The surface covered by the binder is a groove-like mix of chemistries. Exposed strands carry arginines interspersed with glutamates, while the neighbouring loops offer tyrosine, valine, leucine and tryptophan, along with small glycine and alanine residues. A good partner therefore needs acids for the arginines, nonpolar side chains for the loops, and care around the glutamates. The target is a chagasin-domain protein (proteinase inhibitor I42 family) from an Acidobacteriota bacterium, and the binder is an 89-residue minibinder. All structures and binding outcomes here are computed; none has been measured.

Target sequence: MTSLSPTAPSNTLAPQATGTTTPTTTVAPAPTHAVGPDVPAGLTPATRTIAGSVGPLASYPAPCYVGLYACERYRFTLQREGAVEVTLSWQGGPRAMLIQLYRAGAGLVHEDVAPRDGAPTITFRRTGLEPMEYELRVVNWEPDTTHAFTMTLTTWQ

Starting binder sequence: MTVDAVYAPERDQLYVEVDNESPTEEITGLIIRDEDNPDAEYPVPIPPDEIASIPVPPDFKDAERLEVTVHYEDDERTVDLPVTEMPPR

Predicted structure:
């Protein structure tokens, strides 16, 4: 049975009529980074894309992270148990921004950072989320700068 | 109201953040509790729609959870919350 494994490159593409040992003529678009558990079947997705920027800390009267960092906040509501996937990309180094997901009026659900030697992007997925209001916090980890970002938010419910 | 407890390793400091989400009521103070330490009392007012960050005494820095009681003039609310650790840059 020829099936593609999502975790390891143990299978090659369908047989090719190429010569020697390791021709690489096909770009594999598979992500090497696992973003979270699979979304249960039968849920309806909705996607938003948000472009913005987070400025320097001094410009924010209500900063994040116990007052240490500027942030932009984005709320969404799940009407029933569901899931979310977030992709955040920004201008600057990989540690210039981070992302948090909060339950409004409750507490931190998820926090994520890019690796120091990676791209300035974060992707994460959470499933089994209770039906409530959530808040994404796009955090500027460099207090004296401004960073532009693009965020894609997909919810399932 | 929203309450967070965050340990910032680069500052070696535990903070409690309280967001007074009431448009009208002032928080008159708070008490921070842990299983192993005497209560820390903060009679510091937090006006409506304001956020305060409170440095917690170092005796609490090993706590995994905190109990925070927030006082209003005629009410109080208690939350039990985990301490989260700020990632290193």
């Amino acid at each position: 049975m020829t099936s593609l494994s999502p975790t390891a490159p143990s299978n090659t593409l369908a047989p090719q009529a190429t010569g020697t040992t390791t021709p690489t003529t096909t770009v594999a678009p598979a992500p090497t980074h696992a973003v979270g558990p699979d979304v249960p079947a039968g849920l309806t997705p909705a996607t938003r894309t948000i472009a913005g920027s987070v400025g320097p800390l001094a410009s924010y009267p209500a900063p994040c992270y116990v007052g240490l960092y500027a942030c932009e906040r984005y709320r969404f509501t799940l009407q029933r148990e569901g899931a979310v996937e977030v992709t955040l990309s920004w201008q600057g180094g990989p540690r210039a921004m981070l992302i948090q997901l909060y339950r409004a009026g409750a507490g931190l659900v998820h926090e994520d950072v890019a690796p120091r030697d990676g791209a300035p992007t974060i992707t994460f997925r959470r499933t089994g989320l209770e039906p409530m209001e959530y808040e994404l916090r796009v955090v500027n980890w460099e207090p004296d700068t401004t960073h532009a970002f693009t965020m894609t938010l997909t919810t399932w419910q | 109201m929203t309450v967070d407890a965050v340990y910032a390793p680069e500052r070696d400091q535990l903070y409690v953040e309280v967001d007074n989400e009431s448009p009208t009521e002032e928080i008159t103070g708070l008490i921070i509790r842990d299983e192993d330490n005497p209560d820390a009392e903060y009679p510091v007012p937090i006006p409506p729609d304001e956020i305060a960050s409170i440095p917690v005494p170092p005796d609490f820095k090993d706590a995994e959870r905190l109990e925070v009681t927030v006082h209003y003039e005629d009410d109080e609310r208690t939350v039990d919350l985990p301490v989260t650790e700020m990632p290193p840059r």

In the starting model, the binder's Asp4 hydrogen-bonds to the target's Tyr102. Binder residues Val6, Tyr15, Glu17 and Ser53 gather around target Val66, and Met86 packs against target Tyr65, Leu68 and Tyr69. At the C-terminus, Pro87 packs on Glu111 and Trp141, and Arg89 reaches Trp141 and Glu142. Each round alters the current template, which changes only when a variant ranks higher. Try to guess each result from the heading.

## Round 1: Met1 to Glu and Arg89 to Met

This pair of substitutions is predicted to diminish binding, so the template stays. Met1, in a loop, only grazes target Gly105. Arg89, in the C-terminal loop, does far more: its side chain hydrogen-bonds to the backbone of Trp141 and forms a salt bridge with Glu142. The variant has no reliable modelled placement. Met cannot replace Arg's positive charge, which may contribute, but the pair leaves the blame unassigned.

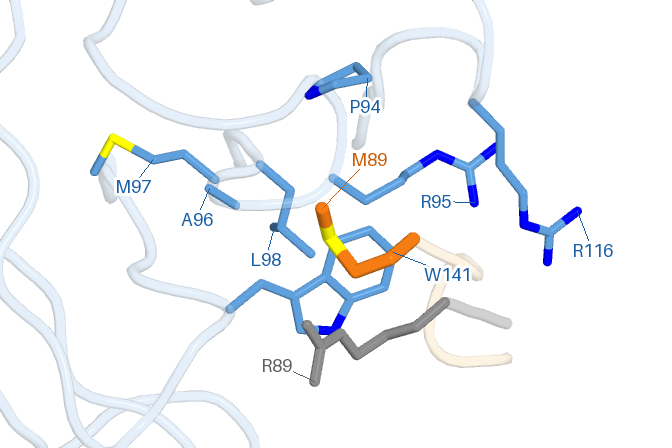
Close-up of Arg89 to Met, laid onto the earlier design's pose, near target Arg95, Arg116 and Trp141; the old side chain is gray, the new one orange and the target's residues blue. Only one of the repeated predictions is pictured each time, with dashes for its possible hydrogen bonds; the description keeps to bonds found in a majority of the models.

## Round 2: Thr2 to Ser

Ser at position 2 ranks lower than the template, which is kept. Thr2 sits on the first strand and makes only slight contact with target Gly105 and Ala106. Ser keeps the hydroxyl and loses a methyl group. The model gives no trustworthy pose for the variant, and such light contacts do not really explain the drop.

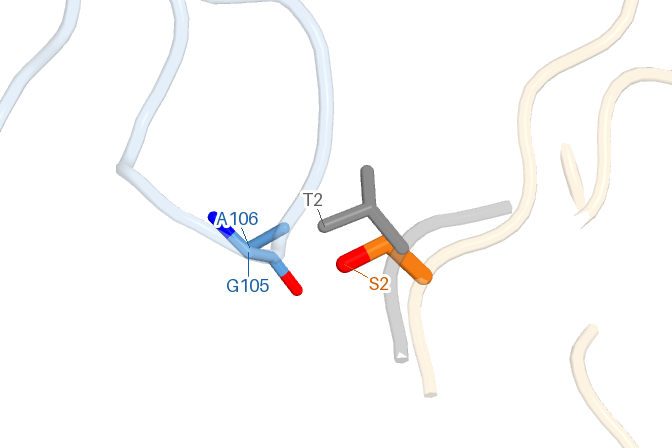
Close-up of Thr2 to Ser beside target Gly105 and Ala106.

## Round 3: Arg11 to Val and Ile51 to Val

Together these substitutions are predicted to be deleterious, and the template is unchanged. Arg11, in a loop, packs on target Leu68; Ile51, on the fifth strand, lightly touches Ala62 and Arg73. Both replacements are shorter, so lost reach is a plausible cause. With the variant's pose unresolved, neither substitution can be singled out.

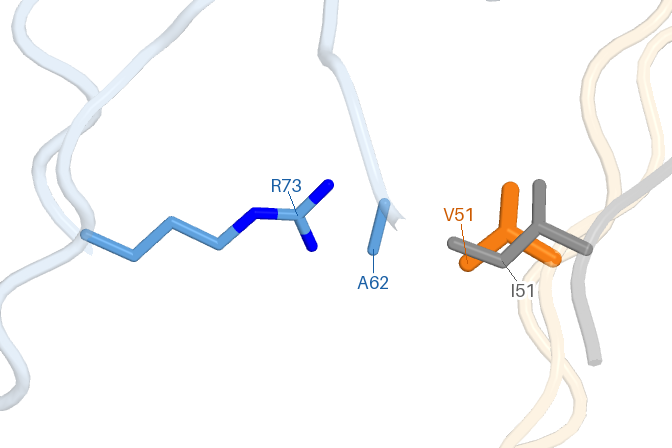
Close-up of Ile51 to Val beside target Ala62 and Arg73.

## Round 4: Met86 to Pro

Pro at position 86 is predicted to diminish binding, so the template remains. Met86 lies in the C-terminal loop and packs against target Tyr65, Leu68 and Tyr69. No dependable position emerges for Pro. Its smaller, more rigid side chain probably covers this nonpolar cluster less well than Met's long, flexible one.

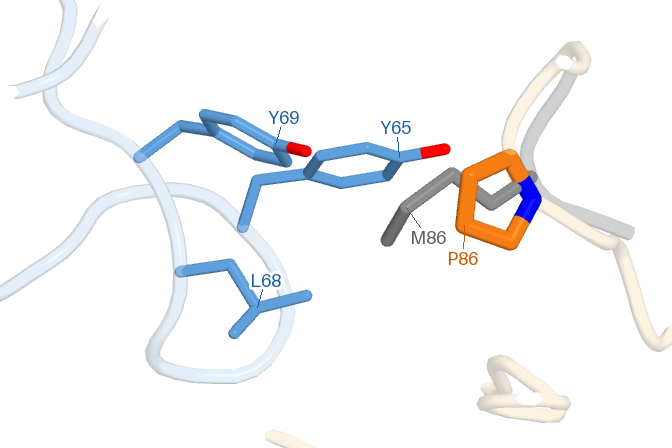
Close-up of Met86 to Pro beside target Tyr65, Leu68 and Tyr69.

## Round 5: Glu17 to Tyr

The Tyr variant ranks lower, leaving the template in place. Glu17, on the second strand, packs on target Val66 and hydrogen-bonds through its side chain to that residue's backbone. The model cannot place the variant with confidence. Tyr is nonpolar enough to pack and still has a hydroxyl, but it lacks the negative charge of Glu, a likely disadvantage beside an arginine-rich surface.

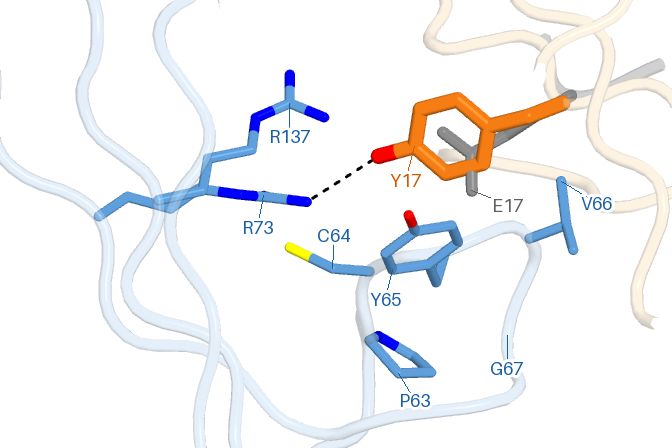
Close-up of Glu17 to Tyr, with target Tyr65, Val66, Arg73 and Arg137 among the residues drawn.

## Round 6: Ser53 to Asn

Asn at position 53 is predicted to be deleterious, and the template carries on. Ser53, on the fifth strand, packs on target Val66 and hydrogen-bonds to its backbone. Asn is also polar, but larger. Crowding is one possible reason for the loss, though without a settled pose the contacts cannot confirm it.

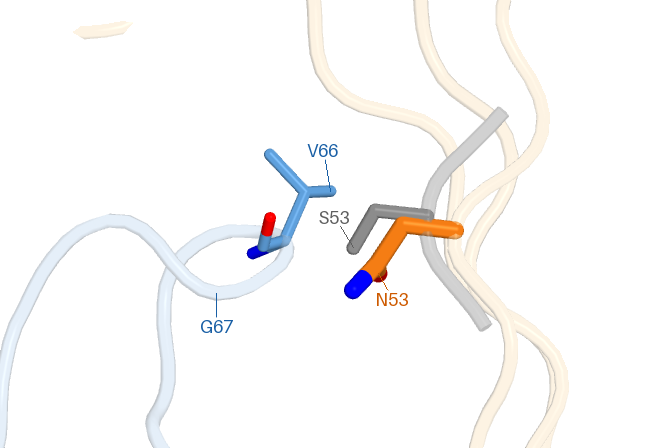
Close-up of Ser53 to Asn beside target Val66 and Gly67.

## Round 7: Asp4 to Trp and Glu17 to Leu

Binding is predicted to diminish with this pair, so the template is retained. In the template, Asp4 on the first strand hydrogen-bonds to and packs on target Tyr102, while Glu17 holds the backbone of Val66. Neither new side chain has a reliable modelled position. Both substitutions exchange an acid for a nonpolar residue, which may suit a basic surface poorly, but their separate effects stay hidden.

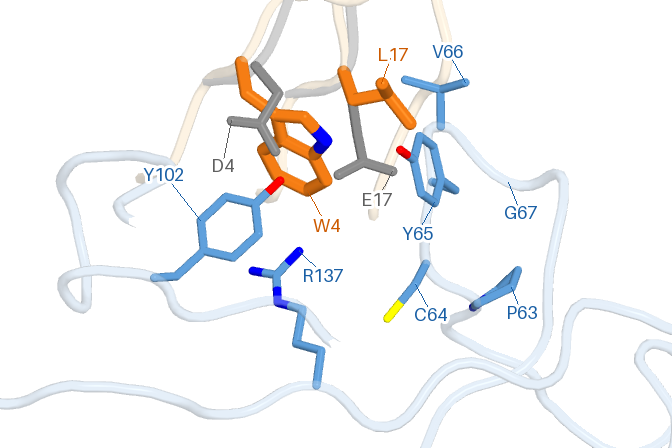
Close-up of Asp4 to Trp and Glu17 to Leu, laid onto the earlier design's pose, near target Tyr65, Val66, Tyr102 and Arg137.

## Round 8: Val3 to Ile and Arg89 to Leu

This combination ranks much lower, and the template does not change. Val3, on the first strand, has no steady target contact, whereas Arg89 anchors the C-terminus at Trp141 and Glu142. The variant's pose is not trustworthy. Leu, like Met in the first round, has no charge to offer Glu142. That fits the loss, although Val3 to Ile came along too.

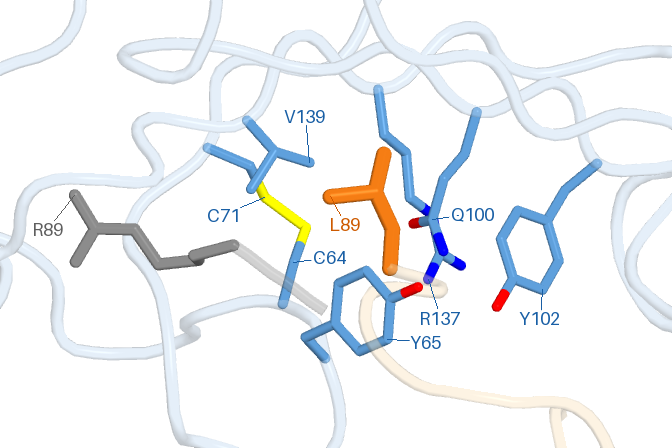
Close-up of Arg89 to Leu, laid onto the earlier design's pose, with target Tyr65, Tyr102 and Arg137 among the residues drawn.

## Round 9: Glu17 to His

His at position 17 is predicted to diminish binding; the template holds. Glu17 again gives up its hydrogen bond to the backbone of target Val66, and no confident replacement contact appears. His is polar and can hydrogen-bond, but it is never negatively charged. Loss of the acid is therefore a reason that fits Tyr, Leu and His alike.

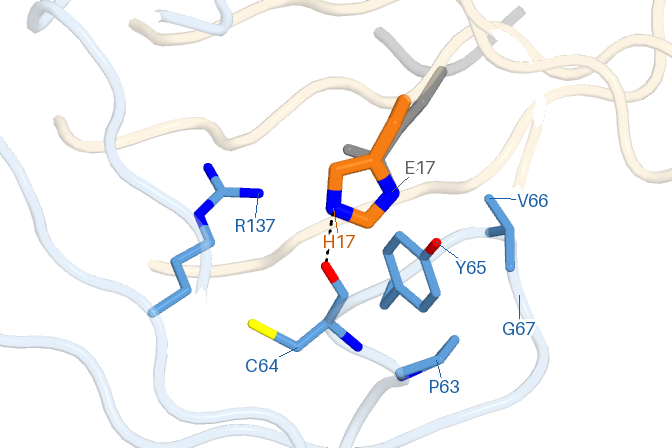
Close-up of Glu17 to His, with target Tyr65, Val66 and Arg137 among the residues drawn.

## Round 10: Glu21 to Phe

Phe at position 21 is predicted to boost binding strongly and becomes the new template. Glu21, in a loop, barely contacts target Gly105. Phe21 packs on Arg75, Ala104, Glu133 and Glu135, and its backbone hydrogen-bonds to Arg75. Elsewhere, Thr2 gains a hydrogen bond to Arg137, Val3 pairs backbone to backbone with Ala106, and Glu17 reaches the backbone of Tyr65; Val6 loses its packing on Tyr65. A likely reason is that a broad aromatic surface replaces a negative charge close to target glutamates.

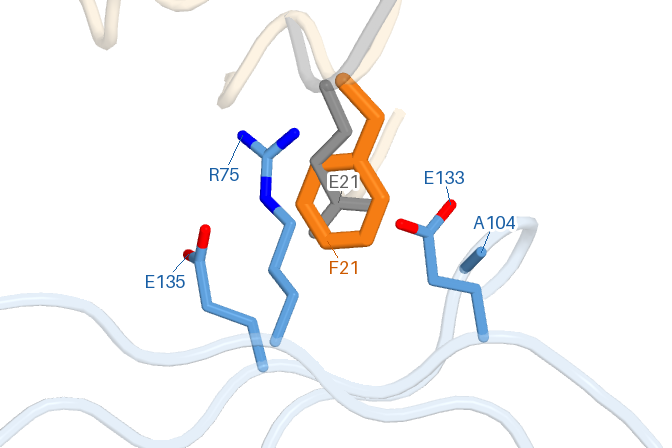
Close-up of Glu21 to Phe, with the old binder laid onto the new pose, beside target Arg75, Ala104, Glu133 and Glu135.

## Round 11: Asn20 to Ser and Pro87 to Asp

This pair ranks far lower than the Phe21 template, which stays. Asn20, on the second strand, only brushes target Arg75, while Pro87 in the C-terminal loop packs on Glu111 and Trp141. The variant lacks a dependable pose. Asp would bring a negative charge towards Glu111, a plausible source of repulsion, yet the pairing prevents a firm assignment.

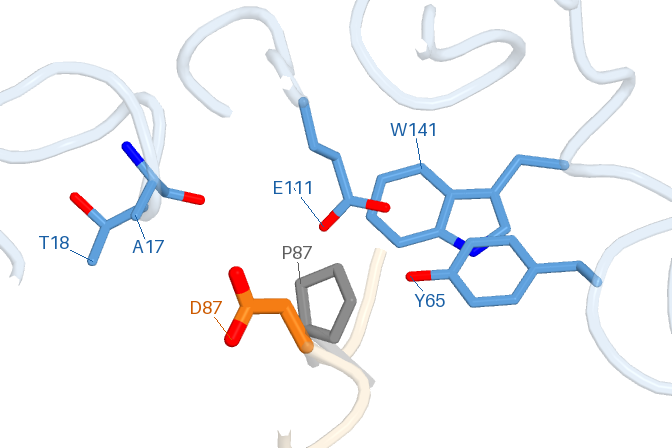
Close-up of Pro87 to Asp, laid onto the earlier design's pose, with target Glu111 and Trp141 among the residues drawn.

## Round 12: Arg11 to Gln and Asp19 to Glu

Together these substitutions are predicted to be beneficial, and the result is the new template. Gln11 still packs on target Leu68. Glu19, on the second strand, keeps Asp19's salt bridges with Arg73, Arg75 and Arg137 and adds packing on Arg73, while remaining close to the like-charged Glu135. The model loses Thr2's hydrogen bond to Arg137 and Phe21's backbone hydrogen bond to Arg75. Glu's longer side chain may help it cover Arg73, but the gain belongs to the pair.

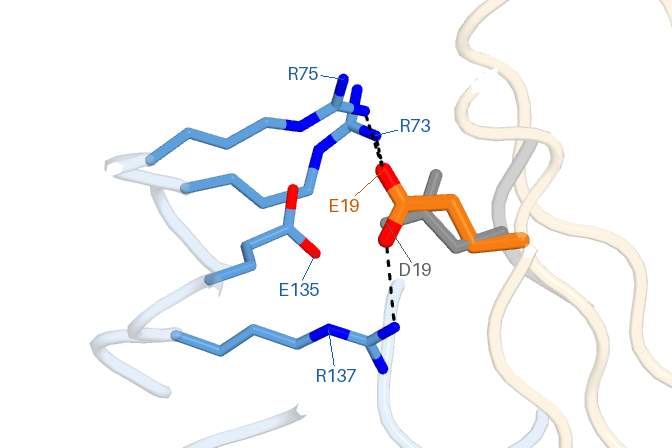
Close-up of Asp19 to Glu beside target Arg73, Arg75, Glu135 and Arg137.

## Round 13: Val6 to Ser

Ser at position 6 is predicted to be strongly deleterious, so the template persists. Val6, on the first strand, packs on target Val66. Ser is smaller and polar, a poor match for that nonpolar partner, and the variant's pose cannot be trusted.

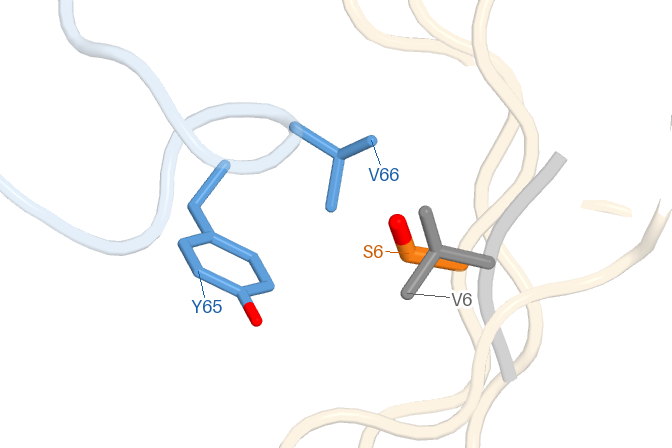
Close-up of Val6 to Ser beside target Tyr65 and Val66.

## Round 14: Arg89 to Glu

Glu at position 89 ranks far lower, and the template is kept. Here the substitution stands alone. Arg89's side chain hydrogen-bonds to the backbone of target Trp141 and packs on its ring, while its backbone bonds to Arg95 and Arg116. No reliable pose is found for Glu89. Reversing the charge near Glu142 probably creates repulsion.

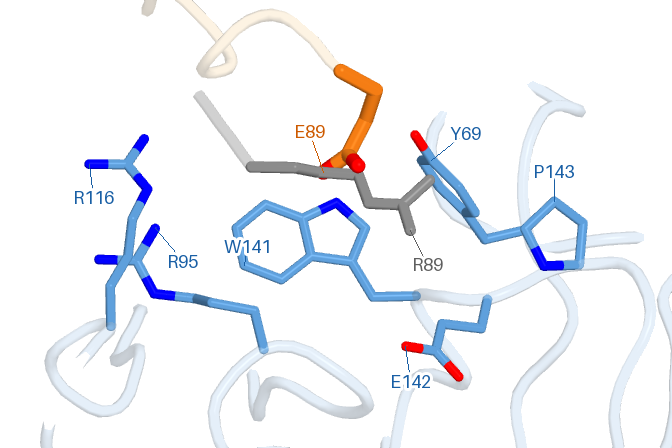
Close-up of Arg89 to Glu, laid onto the earlier design's pose, with target Arg95, Arg116, Trp141 and Glu142 among the residues drawn.

## Round 15: Asp4 to Tyr

Tyr at position 4 is predicted to diminish binding greatly, leaving the template as it was. Tyr4 packs on target Val66 and Tyr102, but Asp4's hydrogen bond to Tyr102 is gone, as is Glu17's to the backbone of Tyr65. Met86 gains packing on Tyr69, and Pro87 on Val113. Added packing apparently does not repay the lost polar contacts and negative charge.

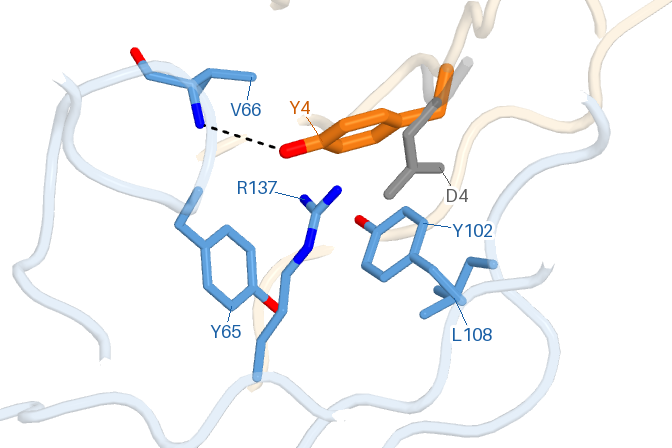
Close-up of Asp4 to Tyr, with target Tyr65, Val66, Tyr102 and Arg137 among the residues drawn.

## What this target wants from a binder

The best design overall is the template from round 12, carrying Phe21, Gln11 and Glu19. It is predicted to bind far better than the starting design, with a confidently modelled interface.

Final binder sequence: MTVDAVYAPEQDQLYVEVENFSPTEEITGLIIRDEDNPDAEYPVPIPPDEIASIPVPPDFKDAERLEVTVHYEDDERTVDLPVTEMPPR

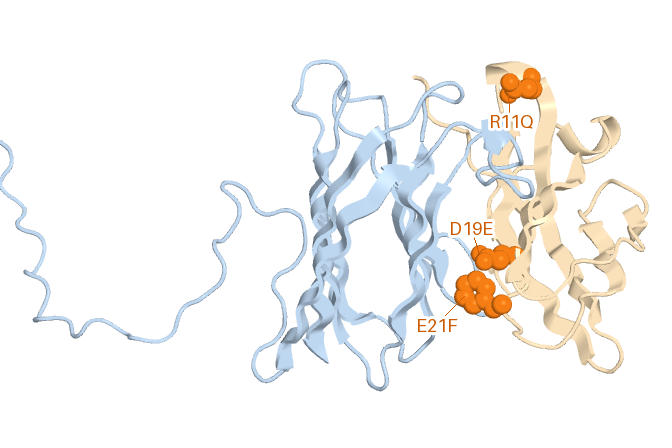
The whole final complex, with the target pale blue, the binder pale orange and the side chains that differ from the start shown as orange spheres.

The predictions favor acids facing the target's arginines. Glu17 should stay: Tyr and His each rank lower alone, and Leu does so alongside a change at position 4. Asp4 also looks valuable, since Tyr alone is costly and Trp fares badly in its pair. Glu19 is promising, but its benefit cannot be separated from that of Gln11.

Nonpolar side chains suit the loops. Val6 serves target Val66 better than Ser, and Met86 serves the Tyr65 and Leu68 region better than Pro. At position 21, an aromatic residue is strongly favored over Glu beside the target's own glutamates.

At the C-terminus, keep Arg89. Glu alone is strongly disfavored, and both uncharged replacements rank lower in pairs. Pro87 is best left in place, though the evidence against Asp comes from a pair. Small changes deserve caution too: Thr2 to Ser and Ser53 to Asn are both predicted to diminish binding, for reasons the contacts leave open. Above all, avoid giving up an acid near the arginines, or placing one near the glutamates without an arginine to pair with.